The target is a bacterial protein related to translation initiation factor SUI1, and the binder is an antibody Fv.

Target: MSKIVYSTDPALQKRCPRCKELEVSCTCAKAARVVEPPTVAKLRLEKSGRGGKTVTVIFDLPNDPAWLAELAGKLKKGCGVGGSAGEGRVEIQGDQREKLRELLPKLGFKTVKG

Starting design: VH: QVQLVQSGAEVKKPGSSVKVSCKASGGTFILFAFSWVRQAPGQGLEWMGWIETLDDITNYAQKFQGRVIITADESSNTAYMELNSLKSEDTAVYYCAKIHDIIIPLRGPPIIGGLGIWGQGTMVTVSS VL: DIVLTQTPLSLPVSLGDQASISCRSSQSVLHSNGDTYLHWYLQKPGQSPKLLIYKVSNRFSGVPDRFSGSGSGTDFTLKISRVEAEDLGVYFCSQTDERGRITFGAGTKLELK

Modelled complex:
């Protein structure tokens, strides 16, 4: 597992081309990456393609890698098992539907289907 | 159904520390959030802080910042509140309570609802 | 922090009376999500507090319908339509702000006159 560490950020000296403020102080409507959380979590079990092992999949999620990784981290911790994220989905080892029905509302989902 | 049982009464000397436990039964402990509230004799309720157990996120009242440590231990289903550098004015009943409507979204501020289930309280007396 | 001011601090009643307790906040307690996180608790002598009303007007499980809550903005009221002996004790209002910080009012003692 690798990680990248940055020790210097020259963006602290750059200015926004629209408002002329430093980029770190800029208040322009420059698009901040905002992921609106979905209100519905959709669950299903999958088996094939994983040596026949059962996983619980939360699908039709926003395909934002950082958001998906953060969601997966909380779901793995709350369920006490491993999992992965990507391609608009989160996969959790085993049949975790009962735990996920309790956990997902506490993360802001209004409805859990599956 | 969730129940909270606290450790017994304690008598402490000034300058010492106390650690009150709050054992939960029922429900799914990793998903709980606990608030600690104290009540000095004849006085009202004073919020001390809370912990959400999933990520061990804490929030302390400014008055207690630097003196209070709130923790949760999933292996024993127990939350703890430790208050250091005790003074006579810390004499109070200390309550734990499970937060009823907690939502910790991935983006945005926490939503901390009412205190639905309360422990029985722990009397801590600080005297020389 | 948001200050909650309860009035009256003491409310003498006869059994069967209506009772009304006010809670005023130093600033709006309306959350950005559109909900208001203002709650009411009853503490009977020698007991832990118990949640009565959450989010202004919702009765907690097991709370009799003689208890009702109302209000908006900065002004909130708990009403007891017909006081019973089991209702005696100290009533606290409470709020949670957008930072997750909790404050309580000073309490209103409901007692027999």
């Amino acid at each position: 597992m690798s990680k990248i560490v940055y020790s210097t950020d020259p963006a602290l000296q750059k200015r926004c081309p629209r408002c002329k403020e430093l980029e770190v102080s800029c208040t322009c409507a420059k698009a901040a990456r905002v992921v609106e959380p979905p209100t519905v979590a959709k669950l299903r079990l999958e088996k094939s393609g994983r040596g026949g092992k059962t996983v619980t999949v939360i699908f039709d999620l926003p395909n934002d890698p950082a958001w998906l990784a953060e969601l997966a981290g909380k779901l793995k911790k709350g369920c006490g098992v491993g999992g992965s994220a990507g391609e608009g989905r989160v996969e959790i080892q085993g049949d975790q539907r009962e735990k996920l029905r309790e956990l997902l509302p506490k993360l802001g989902f209004k409805t859990v289907k599956g | 159904q969730v129940q909270l049982v606290q450790s017994g009464a304690e008598v402490k000397k000034p300058g010492s520390s106390v650690k009150v436990s709050c054992k939960a039964s029922g429900g799914t402990f990793i998903l709980f959030a606990f608030s600690w509230v104290r009540q000095a004799p004849g006085q009202g309720l004073e919020w001390m802080g809370w912990i959400e157990t999933l990520d061990d996120i804490t929030n302390y009242a400014q008055k207690f910042q630097g003196r209070v440590i709130i923790t949760a231990d999933e292996s024993s289903n127990t939350a703890y509140m430790e208050l250091n550098s005790l003074k006579s004015e810390d004499t109070a009943v200390y309550y734990c309570a499970k937060i009823h409507d907690i939502i910790i979204p991935l983006r945005g501020p926490p939503i901390i609802g009412g205190l639905g289930i309360w422990g029985q309280g722990t009397m801590v007396t600080v005297s020389s | 922090d948001i200050v909650l001011t309860q009035t009256p601090l003491s409310l003498p009643v006869s059994l069967g009376d209506q009772a009304s307790i006010s809670c005023r906040s130093s600033q709006s307690v309306l959350h950005s999500n559109g909900d208001t996180y203002l709650h009411w608790y009853l503490q009977k002598p020698g007991q832990s507090p118990k949640l009565l009303i959450y989010k202004v007007s919702n009765r907690f499980s097991g709370v009799p319908d003689r208890f009702s809550g109302s209000g908006s903005g900065t002004d909130f009221t708990l009403k007891i339509s017909r006081v019973e002996a089991e209702d005696l004790g100290v009533y606290f209002c409470s709020q949670t702000d957008e930072r997750g910080r909790i404050t309580f009012g000073a309490g209103t003692k409901l007692e027999l006159k």

All structures and binding effects here are computed, not measured. Binder residues are marked HC (heavy chain) or LC (light chain) and numbered sequentially along each chain.

The starting design sits against two target helices through its HC loops. In CDR-H1, HC T28 hydrogen-bonds to target E102, while HC L31 rests on E102, L103 and K106. In CDR-H2, HC L54 meets target K77 and HC D55 forms a salt bridge with K74. In CDR-H3, HC I103 and I104 engage target K106, HC L106 lies across W67, E70, L71 and K74, and HC R107 touches W67 and pairs with E70.

## Candidate 1

With HC T53->I and HC L54->F, predicted affinity increases over the starting design. Position 53 makes no steady contact either way. HC F54 keeps the leucine's packing and backbone hydrogen bond with target K77 and adds K74, G78 and L103, while HC I30 settles against K77. The ring plausibly suits the space that a glycine leaves on the helix, though neither change is tested alone. Both enter the parent sequence.

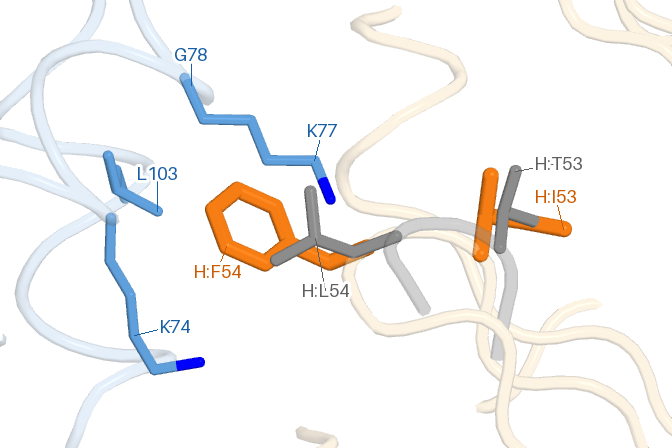
HC L54->F and T53->I near target K74, K77, G78 and L103, with old side chains gray, new ones orange and target residues blue. Throughout, dashed lines are the polar contacts of just the one model drawn; the text goes by what most predictions agree on, which may be fewer bonds.

## Candidate 2

Following HC I102->E and HC I104->V, the binder is expected to bind less tightly than the parent sequence. HC E102 turns a glancing contact with target K106 into a salt bridge, and HC V104 keeps the backbone hydrogen bond to that lysine. HC L31, however, loses its packing there. The new charge pair may not repay the reduced hydrophobic surface.

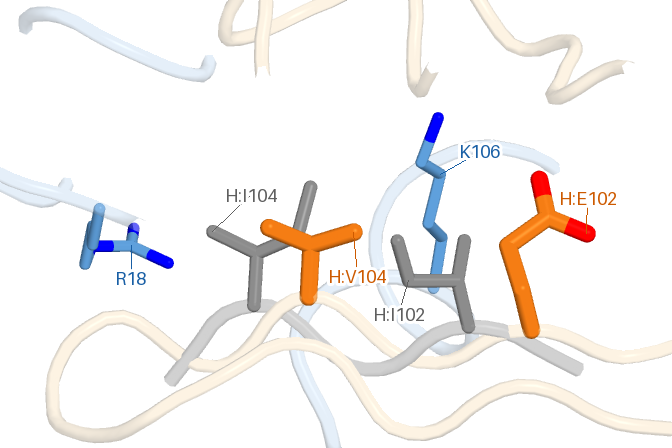
HC I104->V and I102->E with target R18 and K106.

## Candidate 3

On trying HC L31->H and HC I57->W, modelled binding drops sharply. The histidine keeps the leucine's partners and adds a hydrogen bond to target E102, while position 57 has no steady contact before or after. The pose shifts: CDR-H3 gains contacts with target L107 and K74, and HC I30 leaves K77. These contacts do not explain so large a loss.

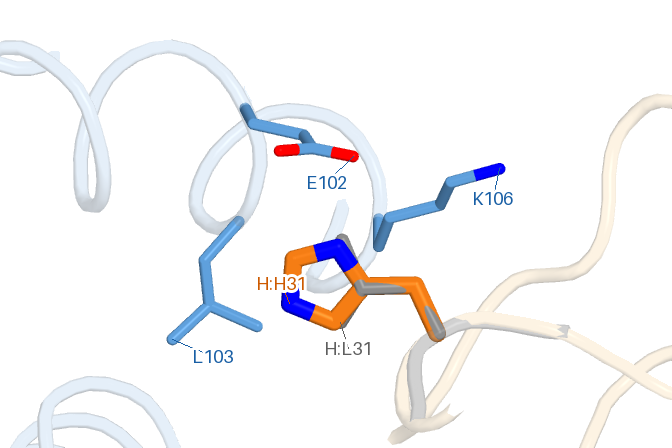
HC L31->H with target E102, L103 and K106.

## Candidate 4

HC W50->A with HC F54->S, versus the parent sequence, is predicted to be far weaker. No reliable pose emerges. Serine is too small to cover the patch that HC F54 occupies, and HC W50, though it has no steady target contact here, may support the neighbouring loops. Either loss could be responsible.

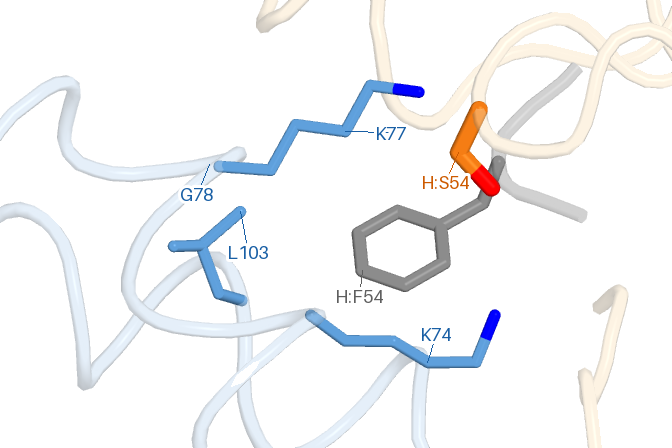
HC F54->S with target K74, K77, G78 and L103.

## Candidate 5

The change under evaluation is HC R107->G, and it gives a looser predicted binder than the parent sequence. The arginine's packing and salt bridge with target E70 give way to a backbone hydrogen bond, and the pose moves. A long, positive side chain appears to serve this glutamate better than backbone alone.

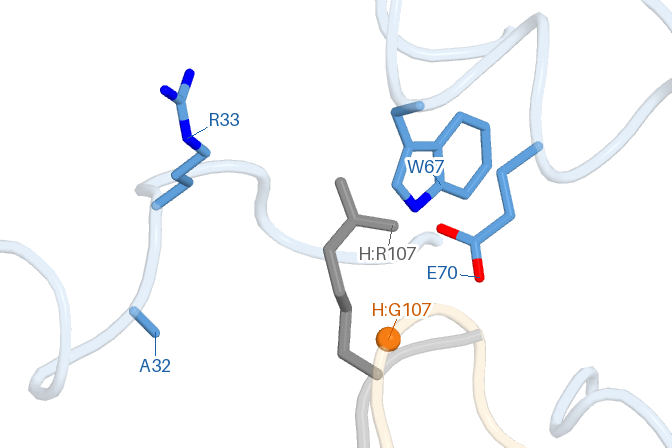
HC R107->G with target A32, R33, W67 and E70.

## Candidate 6

The HC D56->Q variant shows essentially unchanged computed binding. Neither residue at this CDR-H2 position holds a steady contact with the target, which probably explains why losing the charge matters little. The parent sequence keeps the aspartate.

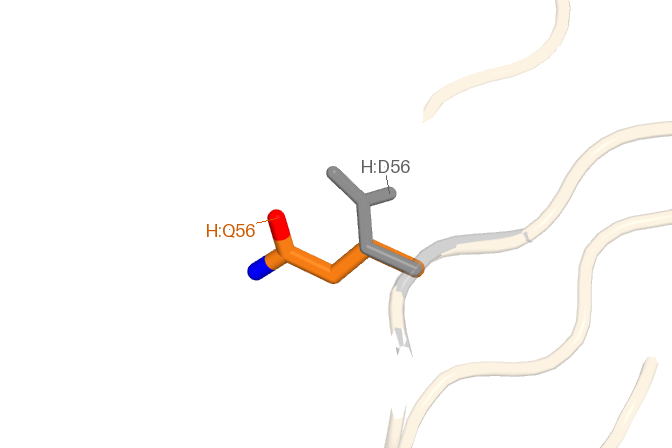
HC D56->Q, with no target residue close enough to be drawn.

## Candidate 7

With HC P105->G, predicted affinity rises above that of the parent sequence. The proline only grazes target L107, and the glycine only brushes R18, K74, K106 and L107. The new packing comes from its neighbours: HC I104 against target K106 and L107, and HC R107 against W67. Removing proline's rigid ring probably lets CDR-H3 settle onto the helices. The change is carried forward.

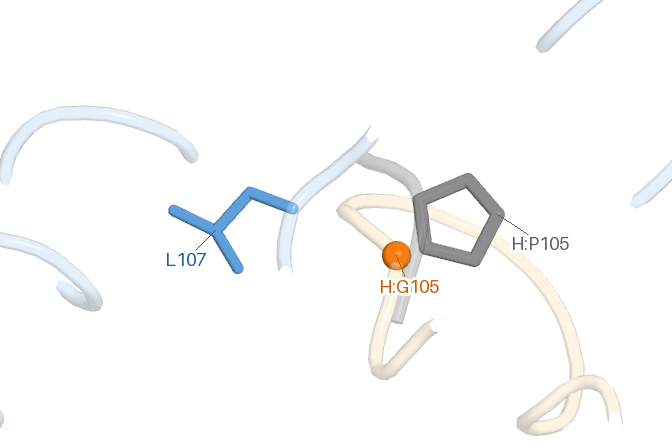
HC P105->G beside target L107.

## Candidate 8

Following HC N59->L and LC R99->W, the binder is expected to bind more tightly than the parent sequence. HC position 59 trades a hydrogen bond to target K14 for packing on P17. In CDR-L3, the arginine touched only target E23, whereas LC W99 hydrogen-bonds to it and also covers C16 and C26.

Elsewhere, HC W50 reaches target P17, HC L106 reaches L107, and HC G108 forms a backbone hydrogen bond with C28. Nonpolar surface seems to suit this proline- and cysteine-bearing region. Both changes join the parent sequence.

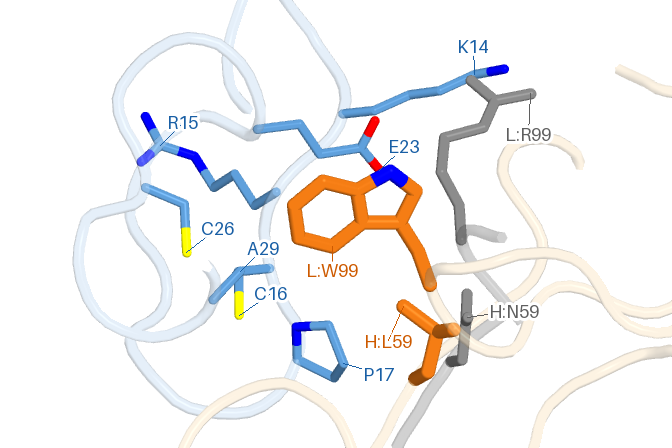
LC R99->W and HC N59->L with target K14, R15, C16, P17, E23, C26 and A29.

## Candidate 9

On trying HC D55->Y and HC I103->Y, modelled binding falls steeply. The complex has no dependable pose. In the parent sequence, HC D55 forms salt bridges with target R18 and K74, while HC I103 skims K106, L107 and G108. Lost charge pairing, crowding by the rings, or both could be the cause.

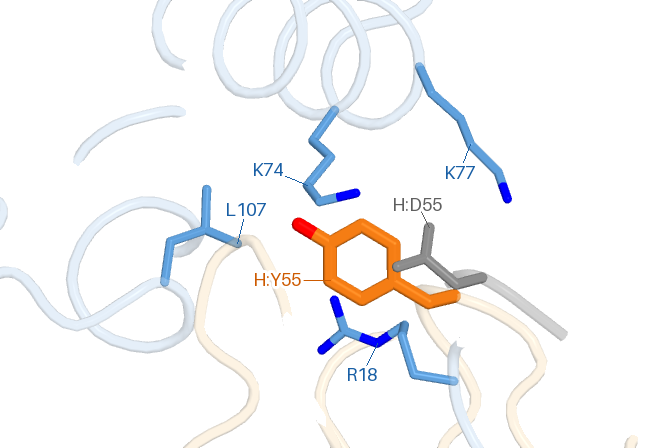
HC D55->Y with target R18, K74, K77 and L107.

## Candidate 10

HC L59->V with HC G108->P is predicted to be weaker than the parent sequence. The shorter valine no longer reaches target P17. The glycine's backbone bonds to target R18 and C28 also vanish, consistent with proline's restricted geometry and missing amide hydrogen. As the pose shifts, HC W50 and I57 leave target P17 and HC D55 loses R18. A new bond from HC G105 to target K74 apparently does not compensate.

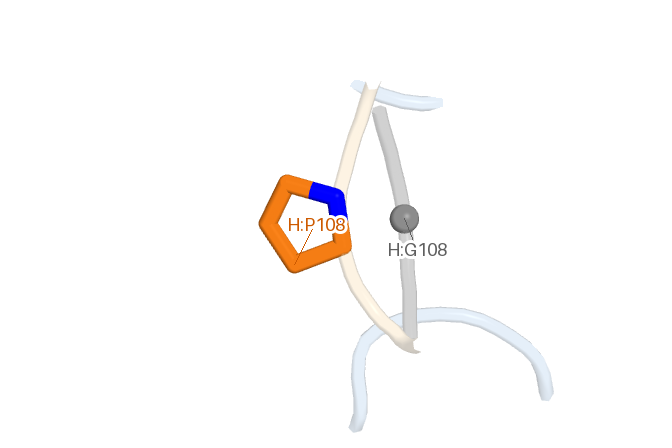
HC G108->P, with no target residue near enough to be drawn.

## Candidate 11

Here the change is HC L106->F, and the result is a looser predicted binder than the parent sequence. The ring keeps target W67, L71 and K74 but exchanges L107 for E70. The backbone of HC G105 switches its hydrogen bond from target K106 to K74. Leucine seems to fit between the two helices better than a larger, flat side chain.

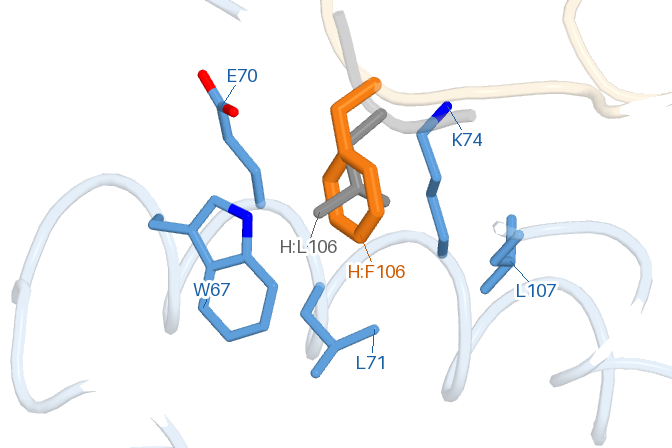
HC L106->F with target W67, E70, L71, K74 and L107.

## Candidate 12

The variant with HC F54->E and LC R101->L shows much poorer computed binding. HC E54 holds on to target K77 and gains a salt bridge with K106, as does HC E52, but the ring's packing on K74, G78 and L103 is gone.

LC L101 still touches target K14 and removes a like-charge pairing there, yet gives up the arginine's salt bridge with E23 and hydrogen bond to the R15 backbone. CDR-H3 also loses contacts with target L107, C28 and A29. With damage at several sites, neither change can be singled out.

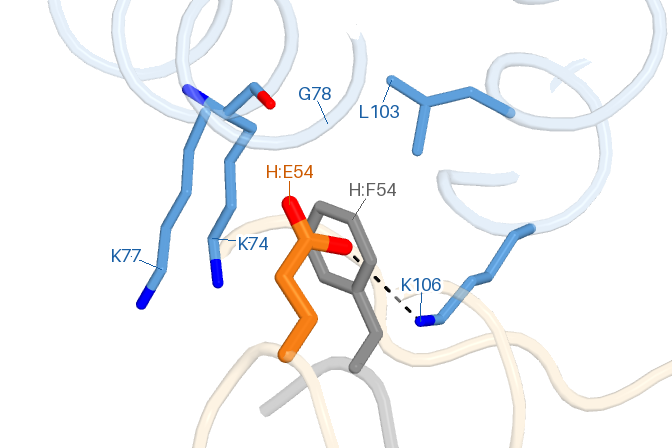
HC F54->E with target K74, K77, G78, L103 and K106.

## Candidate 13

With HC I103->T and LC W99->N, predicted affinity decreases relative to the parent sequence. Position 103 stays at the fringe of the interface. LC N99 keeps the hydrogen bond to target E23 and touches P17, but no longer covers C16 and C26. CDR-H3 loses its hold on target L107 and backbone bonds to K106 and C28. The tryptophan's breadth may matter more than its hydrogen bond, although the threonine could contribute to the loss.

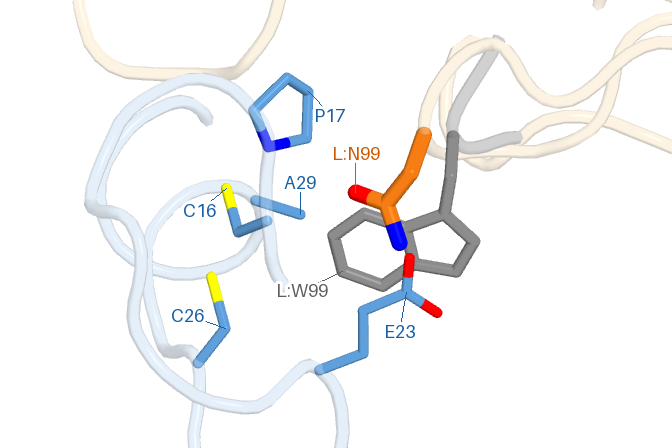
LC W99->N with target C16, P17, E23, C26 and A29.

## Candidate 14

Following HC D55->N, the binder is expected to bind less tightly than the parent sequence. Salt bridges with target R18 and K74 are reduced to a hydrogen bond with K74. Since asparagine is nearly the same shape as aspartate, this points to the negative charge itself as useful.

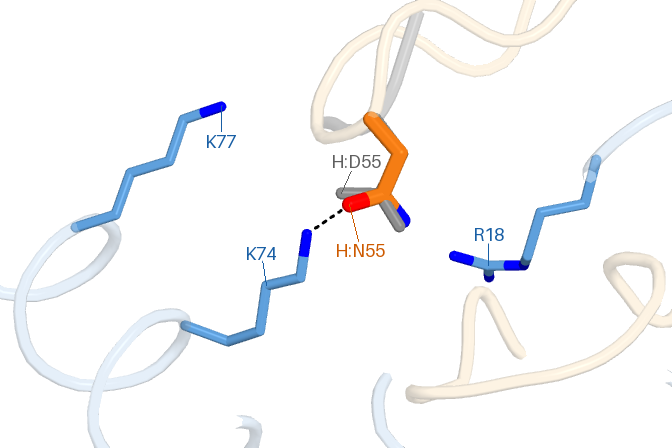
HC D55->N with target R18, K74 and K77.

## Candidate 15

On trying HC L31->H and HC P109->Y, modelled binding drops a long way. The histidine again hydrogen-bonds to target E102, and it adds packing on K106. The tyrosine abandons the proline's seat on target C16, P17 and A29 for R18, which loses its bonds to HC D55 and I104. Disruption around that arginine is a plausible cause, but the histidine appears in both this candidate and Candidate 3 and may share responsibility.

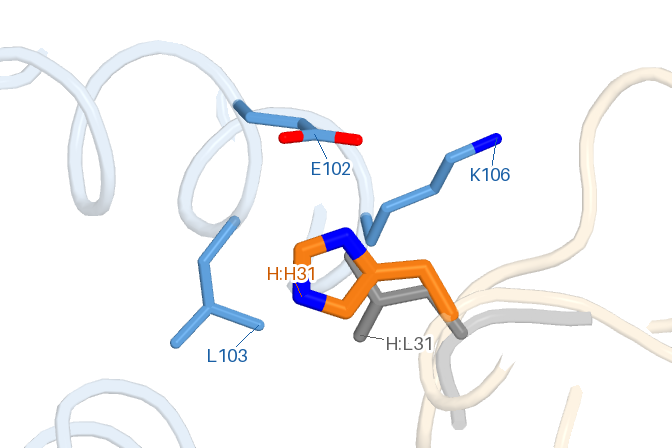
HC L31->H beside target E102, L103 and K106.

## Candidate 16

HC T58->V versus the parent sequence is predicted to be about equivalent. Both similarly sized side chains make only marginal contact with target P17 and K20, so the hydroxyl seems to matter little. The threonine stays.

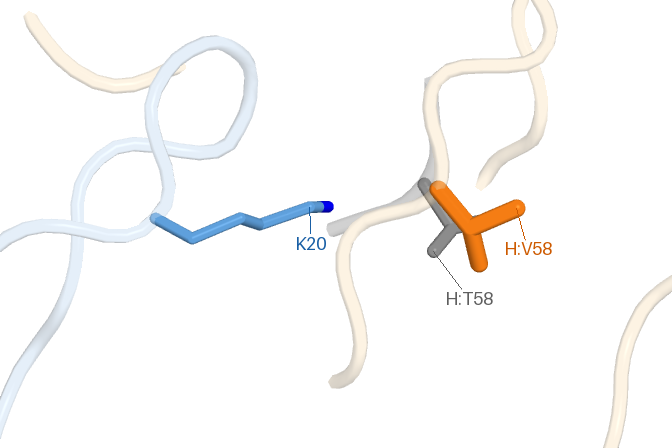
HC T58->V near target K20.

## The final design and what the target favors

Candidate 8 is the best overall, carrying HC T53->I, L54->F, N59->L and P105->G with LC R99->W. It is predicted to bind far better than the starting design, through a confidently modelled interface.

Final design: VH: QVQLVQSGAEVKKPGSSVKVSCKASGGTFILFAFSWVRQAPGQGLEWMGWIEIFDDITLYAQKFQGRVIITADESSNTAYMELNSLKSEDTAVYYCAKIHDIIIGLRGPPIIGGLGIWGQGTMVTVSS VL: DIVLTQTPLSLPVSLGDQASISCRSSQSVLHSNGDTYLHWYLQKPGQSPKLLIYKVSNRFSGVPDRFSGSGSGTDFTLKISRVEAEDLGVYFCSQTDEWGRITFGAGTKLELK

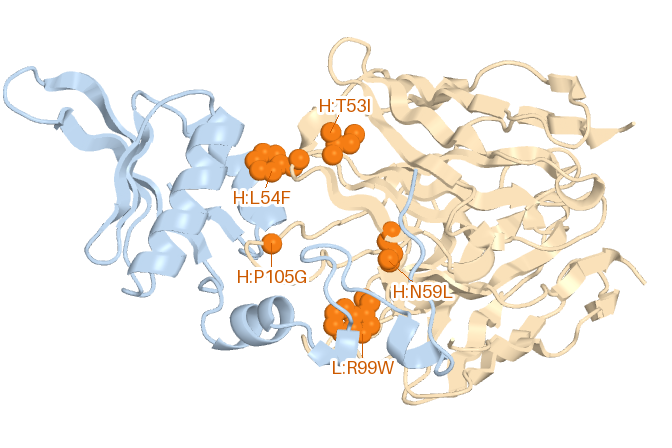
The whole final complex, with the target pale blue, the binder pale orange and side chains that differ from the start as orange spheres.

On the helices, the predictions favor an aromatic ring at HC 54 over target K74, K77, G78 and L103, and leucine at HC 106 among W67, L71 and L107. They favor two charge pairings: aspartate at HC 55 with target R18 and K74, and arginine at HC 107 with E70. Glycine at HC 105 appears to let CDR-H3 fit closely.

Around the target's cysteine-bearing loop, the favored design places leucine at HC 59 on P17 and tryptophan at LC 99 over C16 and C26. It retains HC G108 for backbone bonds, HC P109 for compact packing and LC R101 for pairing with target E23, although these positions were only changed alongside others.

The predictions argue against removing the charge at HC 55 or 107 and against phenylalanine at HC 106. Less certainly, they disfavor small or acidic residues at HC 54 and histidine at HC 31. The changes tried at HC 56 and 58 make little difference, and new polar bonds that come at the expense of existing packing generally fail to improve predicted binding.